# Fitting a minibinder to an aromatic patch on a DUF4180 protein

The site on this DUF4180 domain-containing protein posed a mixed chemical problem. A tryptophan and a tyrosine offered broad rings to pack against, but polar and charged side chains lay beside them. A binder had to cover the rings while leaving those neighbours either water or a suitable partner.

Target sequence: MFTIKDFSGRKVIIGDDSGTLLTSERDVNDWISAAWDAEATLVVVPVSRLNEDFFQLSNRIAGGIIQKFVNYRSQLVVIGDISRWVAGSNALRDFVYEANKGREVWFLPDLDALAERLQQNSPS

Starting minibinder, 68 residues: MTREERLARLAAFLGGQGGRVSLEEVVRGFTPEQFDELEEEVGPLLSPAKRRVLERMRAAVRERAARQ

Backbone model:
């Protein structure tokens, strides 16, 4: 199931904390379908919906998932604590740092951080 | 227009983001063959409501081509 919220005029879909894991590009289809139906451009995936493989950059799973969201004009936001993976991988740390500067994927700790980020990026 | 740009416009329109690009402008950017190619890609992602949108687009693409 998905929750729909508005943050600073931007419509967002948010996946439930539990449910089928998003593990591959094929799994992205349900998220894109929900985003299109909600007419939302931002898709929030809780860390609990991702497995360990997402955070192992060398297997290219994250890259493939992110690229599919980009191709379908949806922005991905990963919400939750990723510190245990970042602590064990300089490559992941650097990737997250650069990703958070862009507009394709963000890694944020919680929805309050997302709300703050979207307020800054959508000045009235 | 490139295939990537056509997909982007189609995706934006299906997601309700077609404010700057009308249905008529999206249709103008496709041949029937180009639309069929992208329809095969996006079709599995569509709810019934969005499938009806795609069907209207498909018909408009073909109608425009027939007038050429």
């Amino acid at each position: 199931m998905f929750t729909i919220k508005d943050f600073s005029g931007r419509k967002v879909i948010i996946g439930d904390d539990s449910g089928t894991l998003l593990t591959s590009e094929r799994d992205v289809n349900d998220w894109i379908s929900a985003a299109w139906d909600a007419e939302a451009t931002l898709v929030v995936v809780p860390v609990s919906r991702l497995n360990e493989d997402f955070f192992q950059l060398s297997n290219r799973i994250a890259g493939g998932i992110i690229q599919k969201f980009v191709n379908y004009r949806s922005q991905l936001v990963v919400i939750g604590d990723i510190s245990r993976w970042v602590a064990g991988s300089n490559a992941l740390r650097d990737f997250v740092y650069e990703a958070n500067k862009g507009r394709e994927v963000w890694f944020l700790p919680d929805l309050d951080a997302l709300a703050e980020r979207l307020q800054q990026n959508s000045p009235s | 227009m490139t295939r990537e740009e056509r997909l982007a416009r189609l995706a934006a329109f299906l997601g309700g983001q077609g404010g700057r690009v009308s249905l008529e402008e999206v249709v103008r950017g496709f041949t029937p063959e180009q639309f069929d190619e992208l329809e095969e890609e996006v079709g599995p992602l569509l709810s019934p409501a969005k499938r009806r949108v795609l069907e209207r687009m498909r018909a408009a693409v073909r109608e425009r081509a027939a007038r050429q």

At the start, the binder's Ala11, Leu14, Val42, Leu45 and Leu46 gathered around target Trp36, while its Leu7, Ala11 and Leu45 met target Tyr72. Binder Glu41, Ser47 and Lys50 made polar links to target Tyr72, Asp37 and Glu39, respectively. All structures and changes in binding were computed, not measured. Each variant was built on the best design so far, called the parent.

## 1. G18V, F30I and E41R

Together, G18V, F30I and E41R were predicted to improve binding. Binder loop positions 18 and 30 had no lasting target contact before or after. In helix 3, Arg41 only grazed target Tyr72, giving up the glutamate's hydrogen bond. The contacts did not explain the gain, and all three mutations were carried forward.

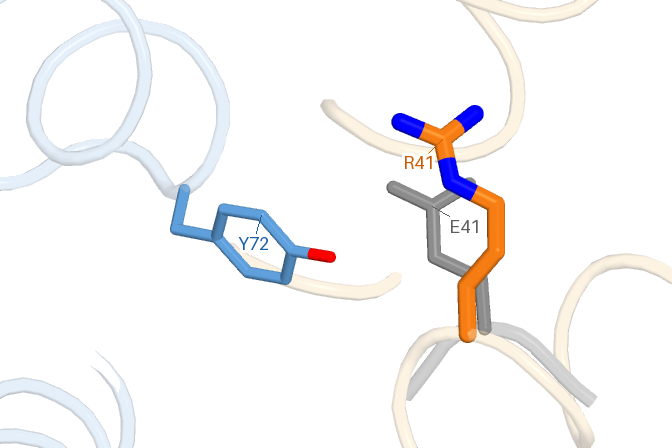
E41R beside target Tyr72, with the old side chain gray, the new one orange and the target residue blue. The close-ups each come from a single predicted structure, whose polar contacts are dashed; only those that persist from model to model count as bonds in the text.

## 2. A49E

A49E was expected to hurt binding severely. Ala49, in binder helix 4, had made no stable target contact, yet the variant could not be placed reliably. Repulsion from the target's acidic residues was one possible cause. The parent was retained.

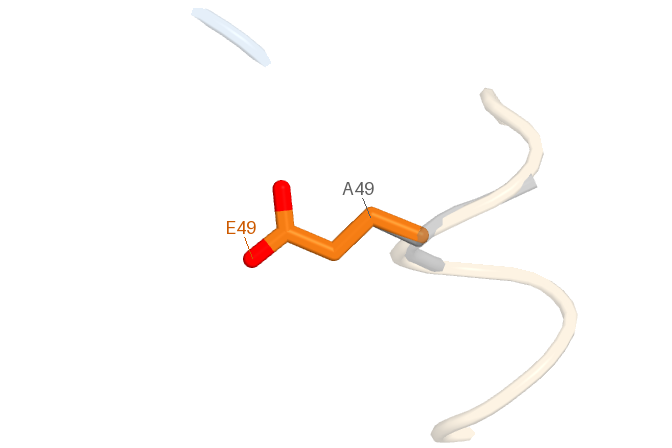
A49E overlaid on the parent's pose, with no target residue near enough to draw.

## 3. L7E and L45Y

Pairing L7E with L45Y was predicted to impair binding greatly, and both were dropped. Leu7 in binder helix 1 had rested on target Tyr72, and Leu45 in helix 3 among target Asn29, Ile32, Trp36 and Tyr72. No dependable complex emerged. Either a charge against the ring or crowding at position 45 could have been responsible.

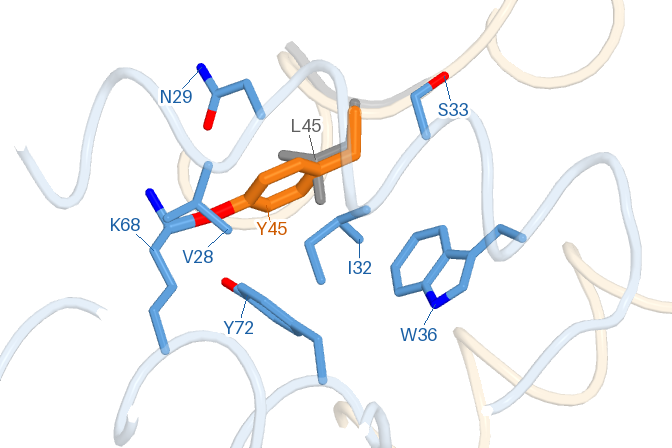
L45Y among target residues including Asn29, Ile32, Ser33, Trp36 and Tyr72.

## 4. V42I

On its own, V42I was expected to hurt binding and was not kept. This helix 3 residue still leaned on target Trp36, but binder Leu45 lost contact with target Ile32. The extra methyl group may have nudged the neighbouring packing out of place.

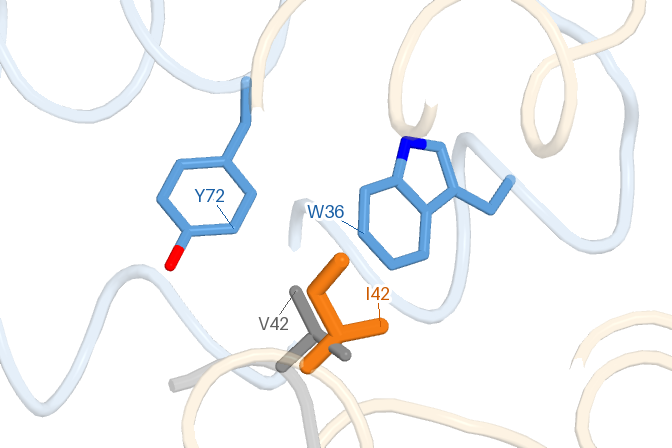
V42I with target Trp36 and Tyr72.

## 5. A12R, G16R and L45M

The combination of A12R, G16R and L45M was predicted to impair binding sharply, so the parent stood. Binder Ala12 and Gly16 had only brushed target Arg73 and Glu39, respectively, whereas Leu45 had been well surrounded. The variant's placement was uncertain, and the added charges could not be separated from the more flexible methionine as causes.

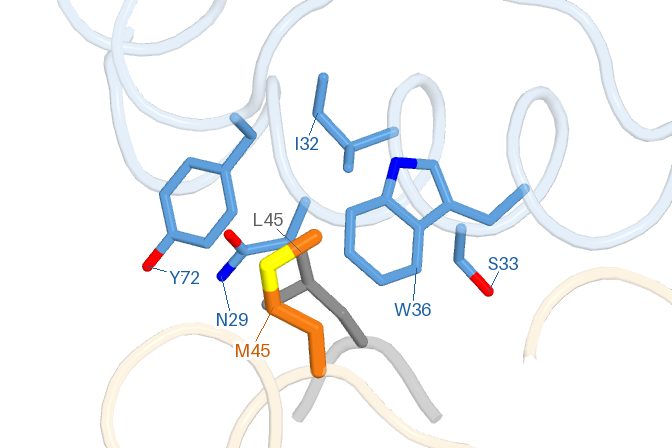
L45M amid target Asn29, Ile32, Ser33, Trp36 and Tyr72.

## 6. S47K

The loop mutation S47K was predicted to impair binding. Serine's hydrogen bond to target Asp37 gave way to packing and a salt bridge, while binder Leu45 lost target Ile32. An exposed salt bridge often gains little over hydration, and this one perhaps failed to repay the lost packing. Serine stayed.

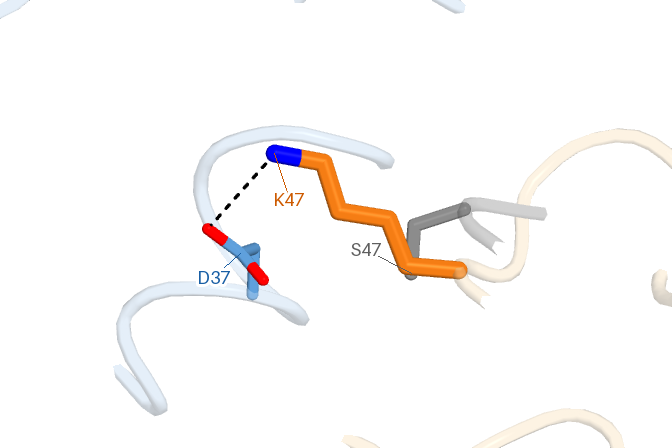
S47K next to target Asp37.

## 7. R41M and K50W

R41M with K50W was expected to hurt binding badly and was discarded. Binder Arg41 had been marginal to the interface, but Lys50 in helix 4 had lain against target Trp36 and paired with target Glu39. No convincing bound arrangement remained. A bulky, neutral ring may have fitted poorly there, though methionine could also have contributed.

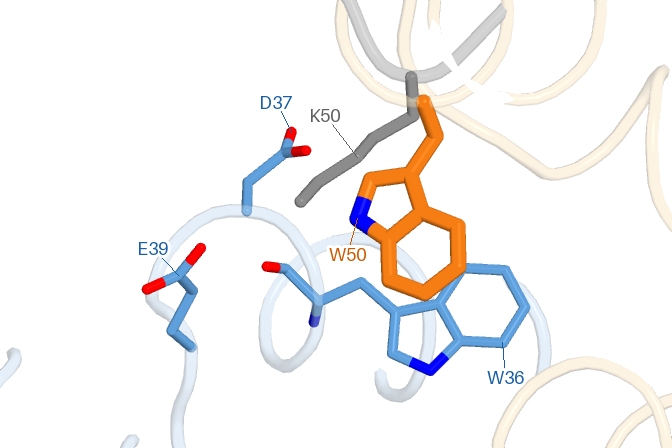
K50W superimposed on the parent's pose, with target Trp36, Asp37 and Glu39.

## 8. R41K and S47E

A variant carrying R41K and S47E was predicted to impair binding heavily, leaving the parent unchanged. Its position on the target was unresolved. Lysine preserved the charge at binder position 41, whereas glutamate put an acid where Ser47 had hydrogen-bonded to target Asp37. Repulsion was plausible, although neither mutation was tested alone.

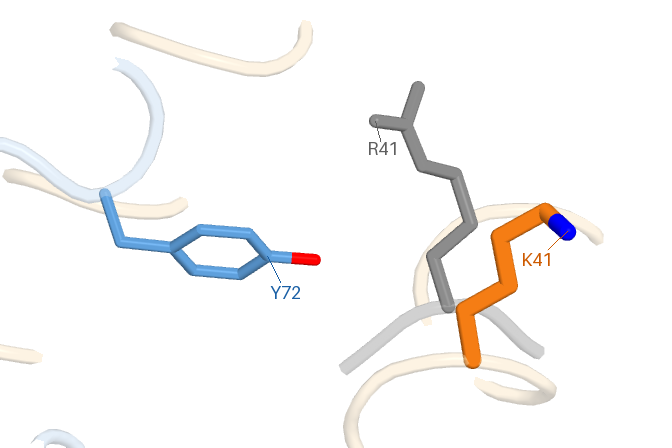
R41K laid onto the parent's pose near target Tyr72.

## 9. L45K

By itself, L45K was expected to hurt binding greatly, and leucine was kept. Binder Leu45 had nestled against target Ile32 and both aromatic rings, while the lysine variant found no reliable seat. Burying a charge among those nonpolar surfaces was probably too costly.

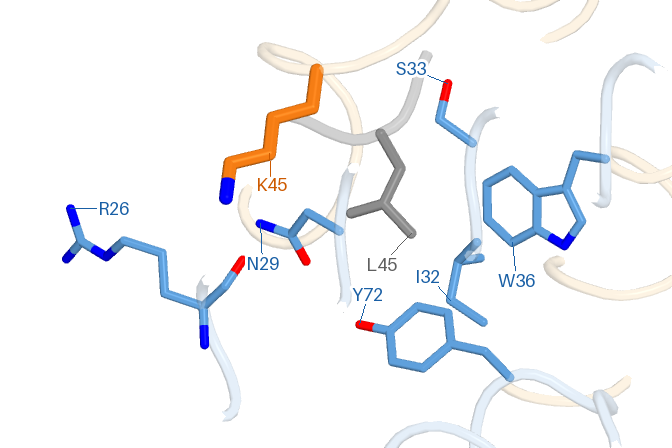
L45K on the parent's pose, with target Arg26, Asn29, Ile32, Ser33, Trp36 and Tyr72.

## 10. V42I and L45I

Combining V42I and L45I was predicted to improve binding greatly, and this variant became the parent. Binder Ile42 stayed against target Trp36. Ile45 kept leucine's contacts, including the backbone hydrogen bond to target Ser33, and now packed against that serine too. Binder Lys50 lost its salt bridge to target Glu39.

Since V42I alone had been unfavorable, the gain pointed to L45I, at least alongside Ile42. Isoleucine branches closer to the backbone than leucine and may have filled this space more snugly.

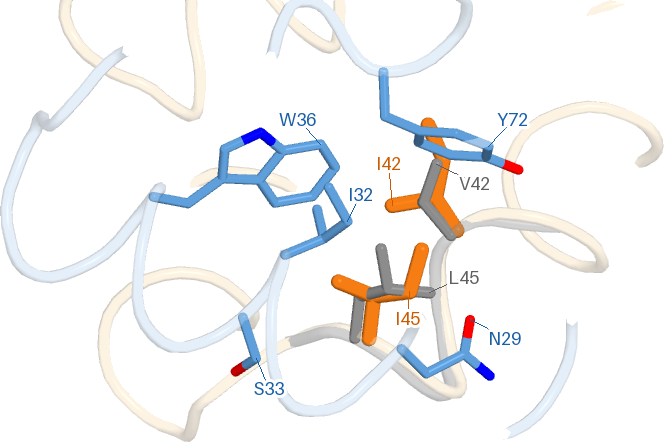
L45I and V42I with target Asn29, Ile32, Ser33, Trp36 and Tyr72.

## 11. G43S

G43S was expected to help binding and joined the parent. Neither residue at this helix 3 position made a persistent target contact, so the interface offered no explanation. Replacing a flexible glycine may have steadied the helix carrying Ile42 and Ile45.

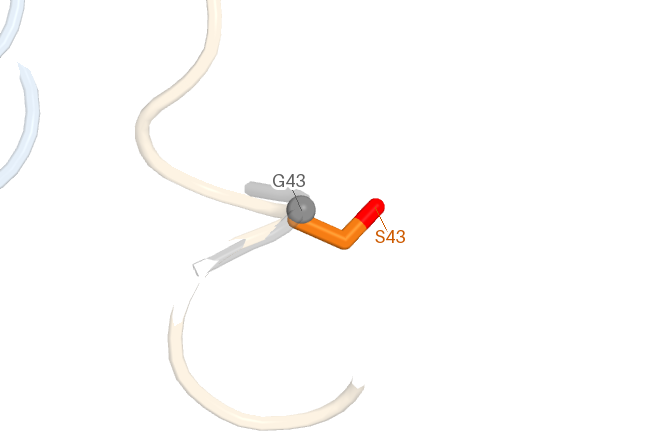
G43S, with no target residue close enough to show.

## 12. L7I, G16A and R41E

Introduced together, L7I, G16A and R41E were predicted to impair binding strongly, and none was kept. Binder Ile7 still met target Tyr72, Ala16 reached target Thr41, and Glu41 regained its hydrogen bond to Tyr72. However, binder Ile42 shifted from target Trp36 to Tyr72, and binder Gln17 lost its hold on target Thr41 and the Arg73 backbone. Those losses apparently outweighed the new contacts.

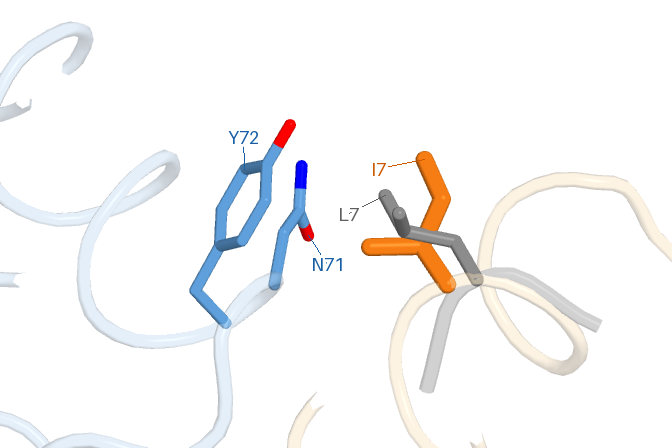
L7I beside target Asn71 and Tyr72.

## 13. L14N

The single mutation L14N was expected to hurt binding severely. Leu14 in binder helix 1 had covered part of target Trp36, and without it no trustworthy complex was obtained. The shorter, polar asparagine presumably could not replace that hydrophobic contact, and leucine remained.

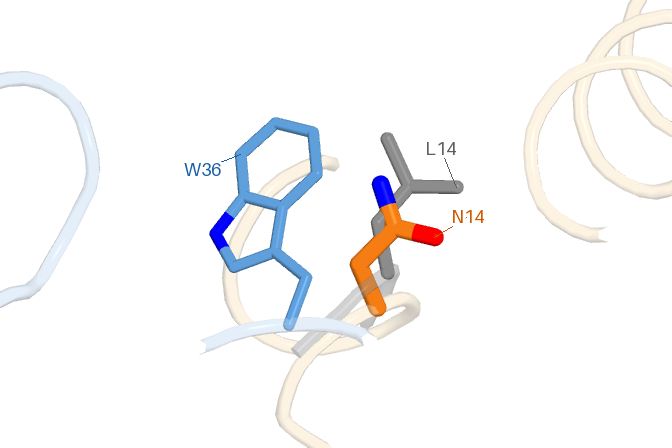
L14N overlaid on the parent's pose beside target Trp36.

## 14. G15P and K50A

G15P plus K50A was predicted to impair binding by a wide margin and was set aside. Binder Gly15 had skimmed target Trp36 and Glu39, while Lys50 had lain against Trp36. The variant lacked a credible binding mode. Proline could have distorted helix 1, and alanine could have left the ring less covered.

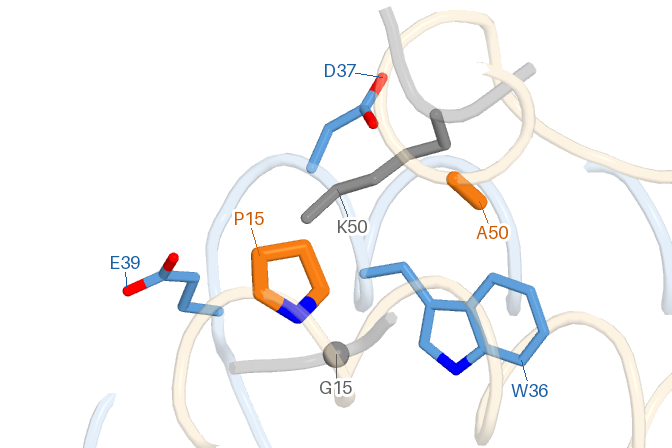
K50A and G15P on the parent's pose, with target Trp36, Asp37 and Glu39.

## 15. A8L, I42N and K50S

As a group, A8L, I42N and K50S were expected to hurt binding greatly, so the parent stood. Binder Ala8 had lightly touched target Asn71 and Arg73, while Ile42 and Lys50 had both pressed on target Trp36. The new geometry was uncertain. Smaller polar residues may have uncovered the tryptophan, though crowding by Leu8 was also possible.

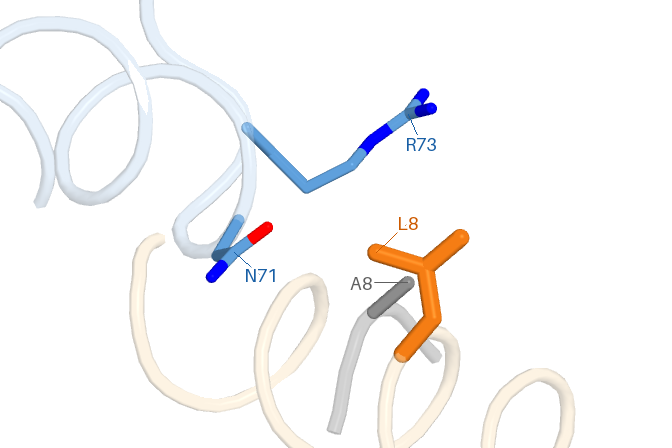
A8L superimposed on the parent's pose near target Asn71 and Arg73.

## 16. Q17R

Q17R was predicted to impair binding sharply and was not adopted. In this binder loop, arginine kept glutamine's packing on target Thr41 and its hydrogen bond to the target's Arg73 backbone, but lost the additional hydrogen bond to Arg73. A neutral amide probably suited that positive neighbour better than another positive charge did.

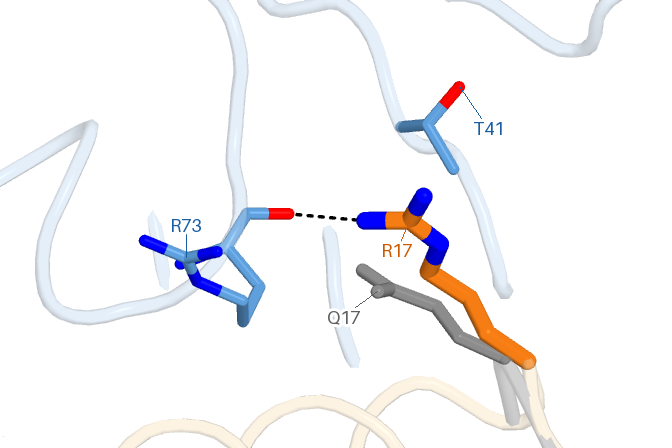
Q17R with target Thr41 and Arg73.

## The resulting design

The best design was variant 11, carrying G18V, F30I, E41R, V42I, G43S and L45I. It was predicted to bind far better than the start, with a confidently modelled interface.

Final sequence: MTREERLARLAAFLGGQVGRVSLEEVVRGITPEQFDELEERISPILSPAKRRVLERMRAAVRERAARQ

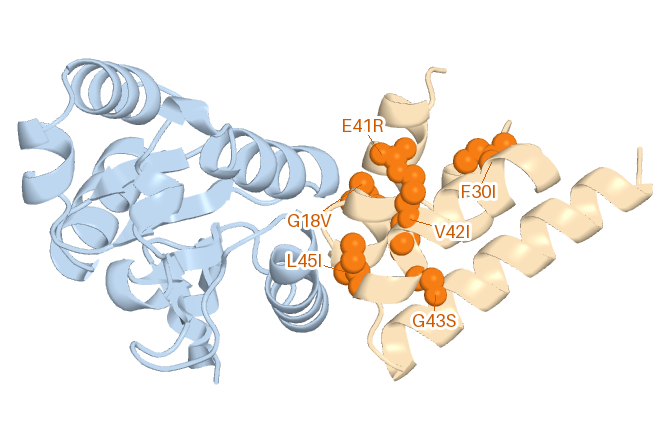
The whole final complex, with the target pale blue, the binder pale orange and side chains that differ from the start as orange spheres.

## What this target wanted from a binder

The predictions favored close aliphatic packing around the target's rings: binder Ala11, Leu14, Ile42, Leu46 and Lys50 against Trp36, and Leu7 and Ala11 against Tyr72. Binder position 45 bridged both rings and fared best as isoleucine, paired with Ile42. At the edges, neutral hydrogen-bonding residues were preferred, with binder Gln17 facing target Arg73 and Ser47 facing target Asp37.

The predictions argued against lysine at binder positions 45 or 47, asparagine at 14, arginine at 17 and glutamate at 49. Every variant replacing Lys50 also fared poorly, though each carried other mutations. The Glu41 hydrogen bond and Lys50 salt bridge appeared dispensable, and gaining a polar contact while losing nonpolar packing was a poor trade.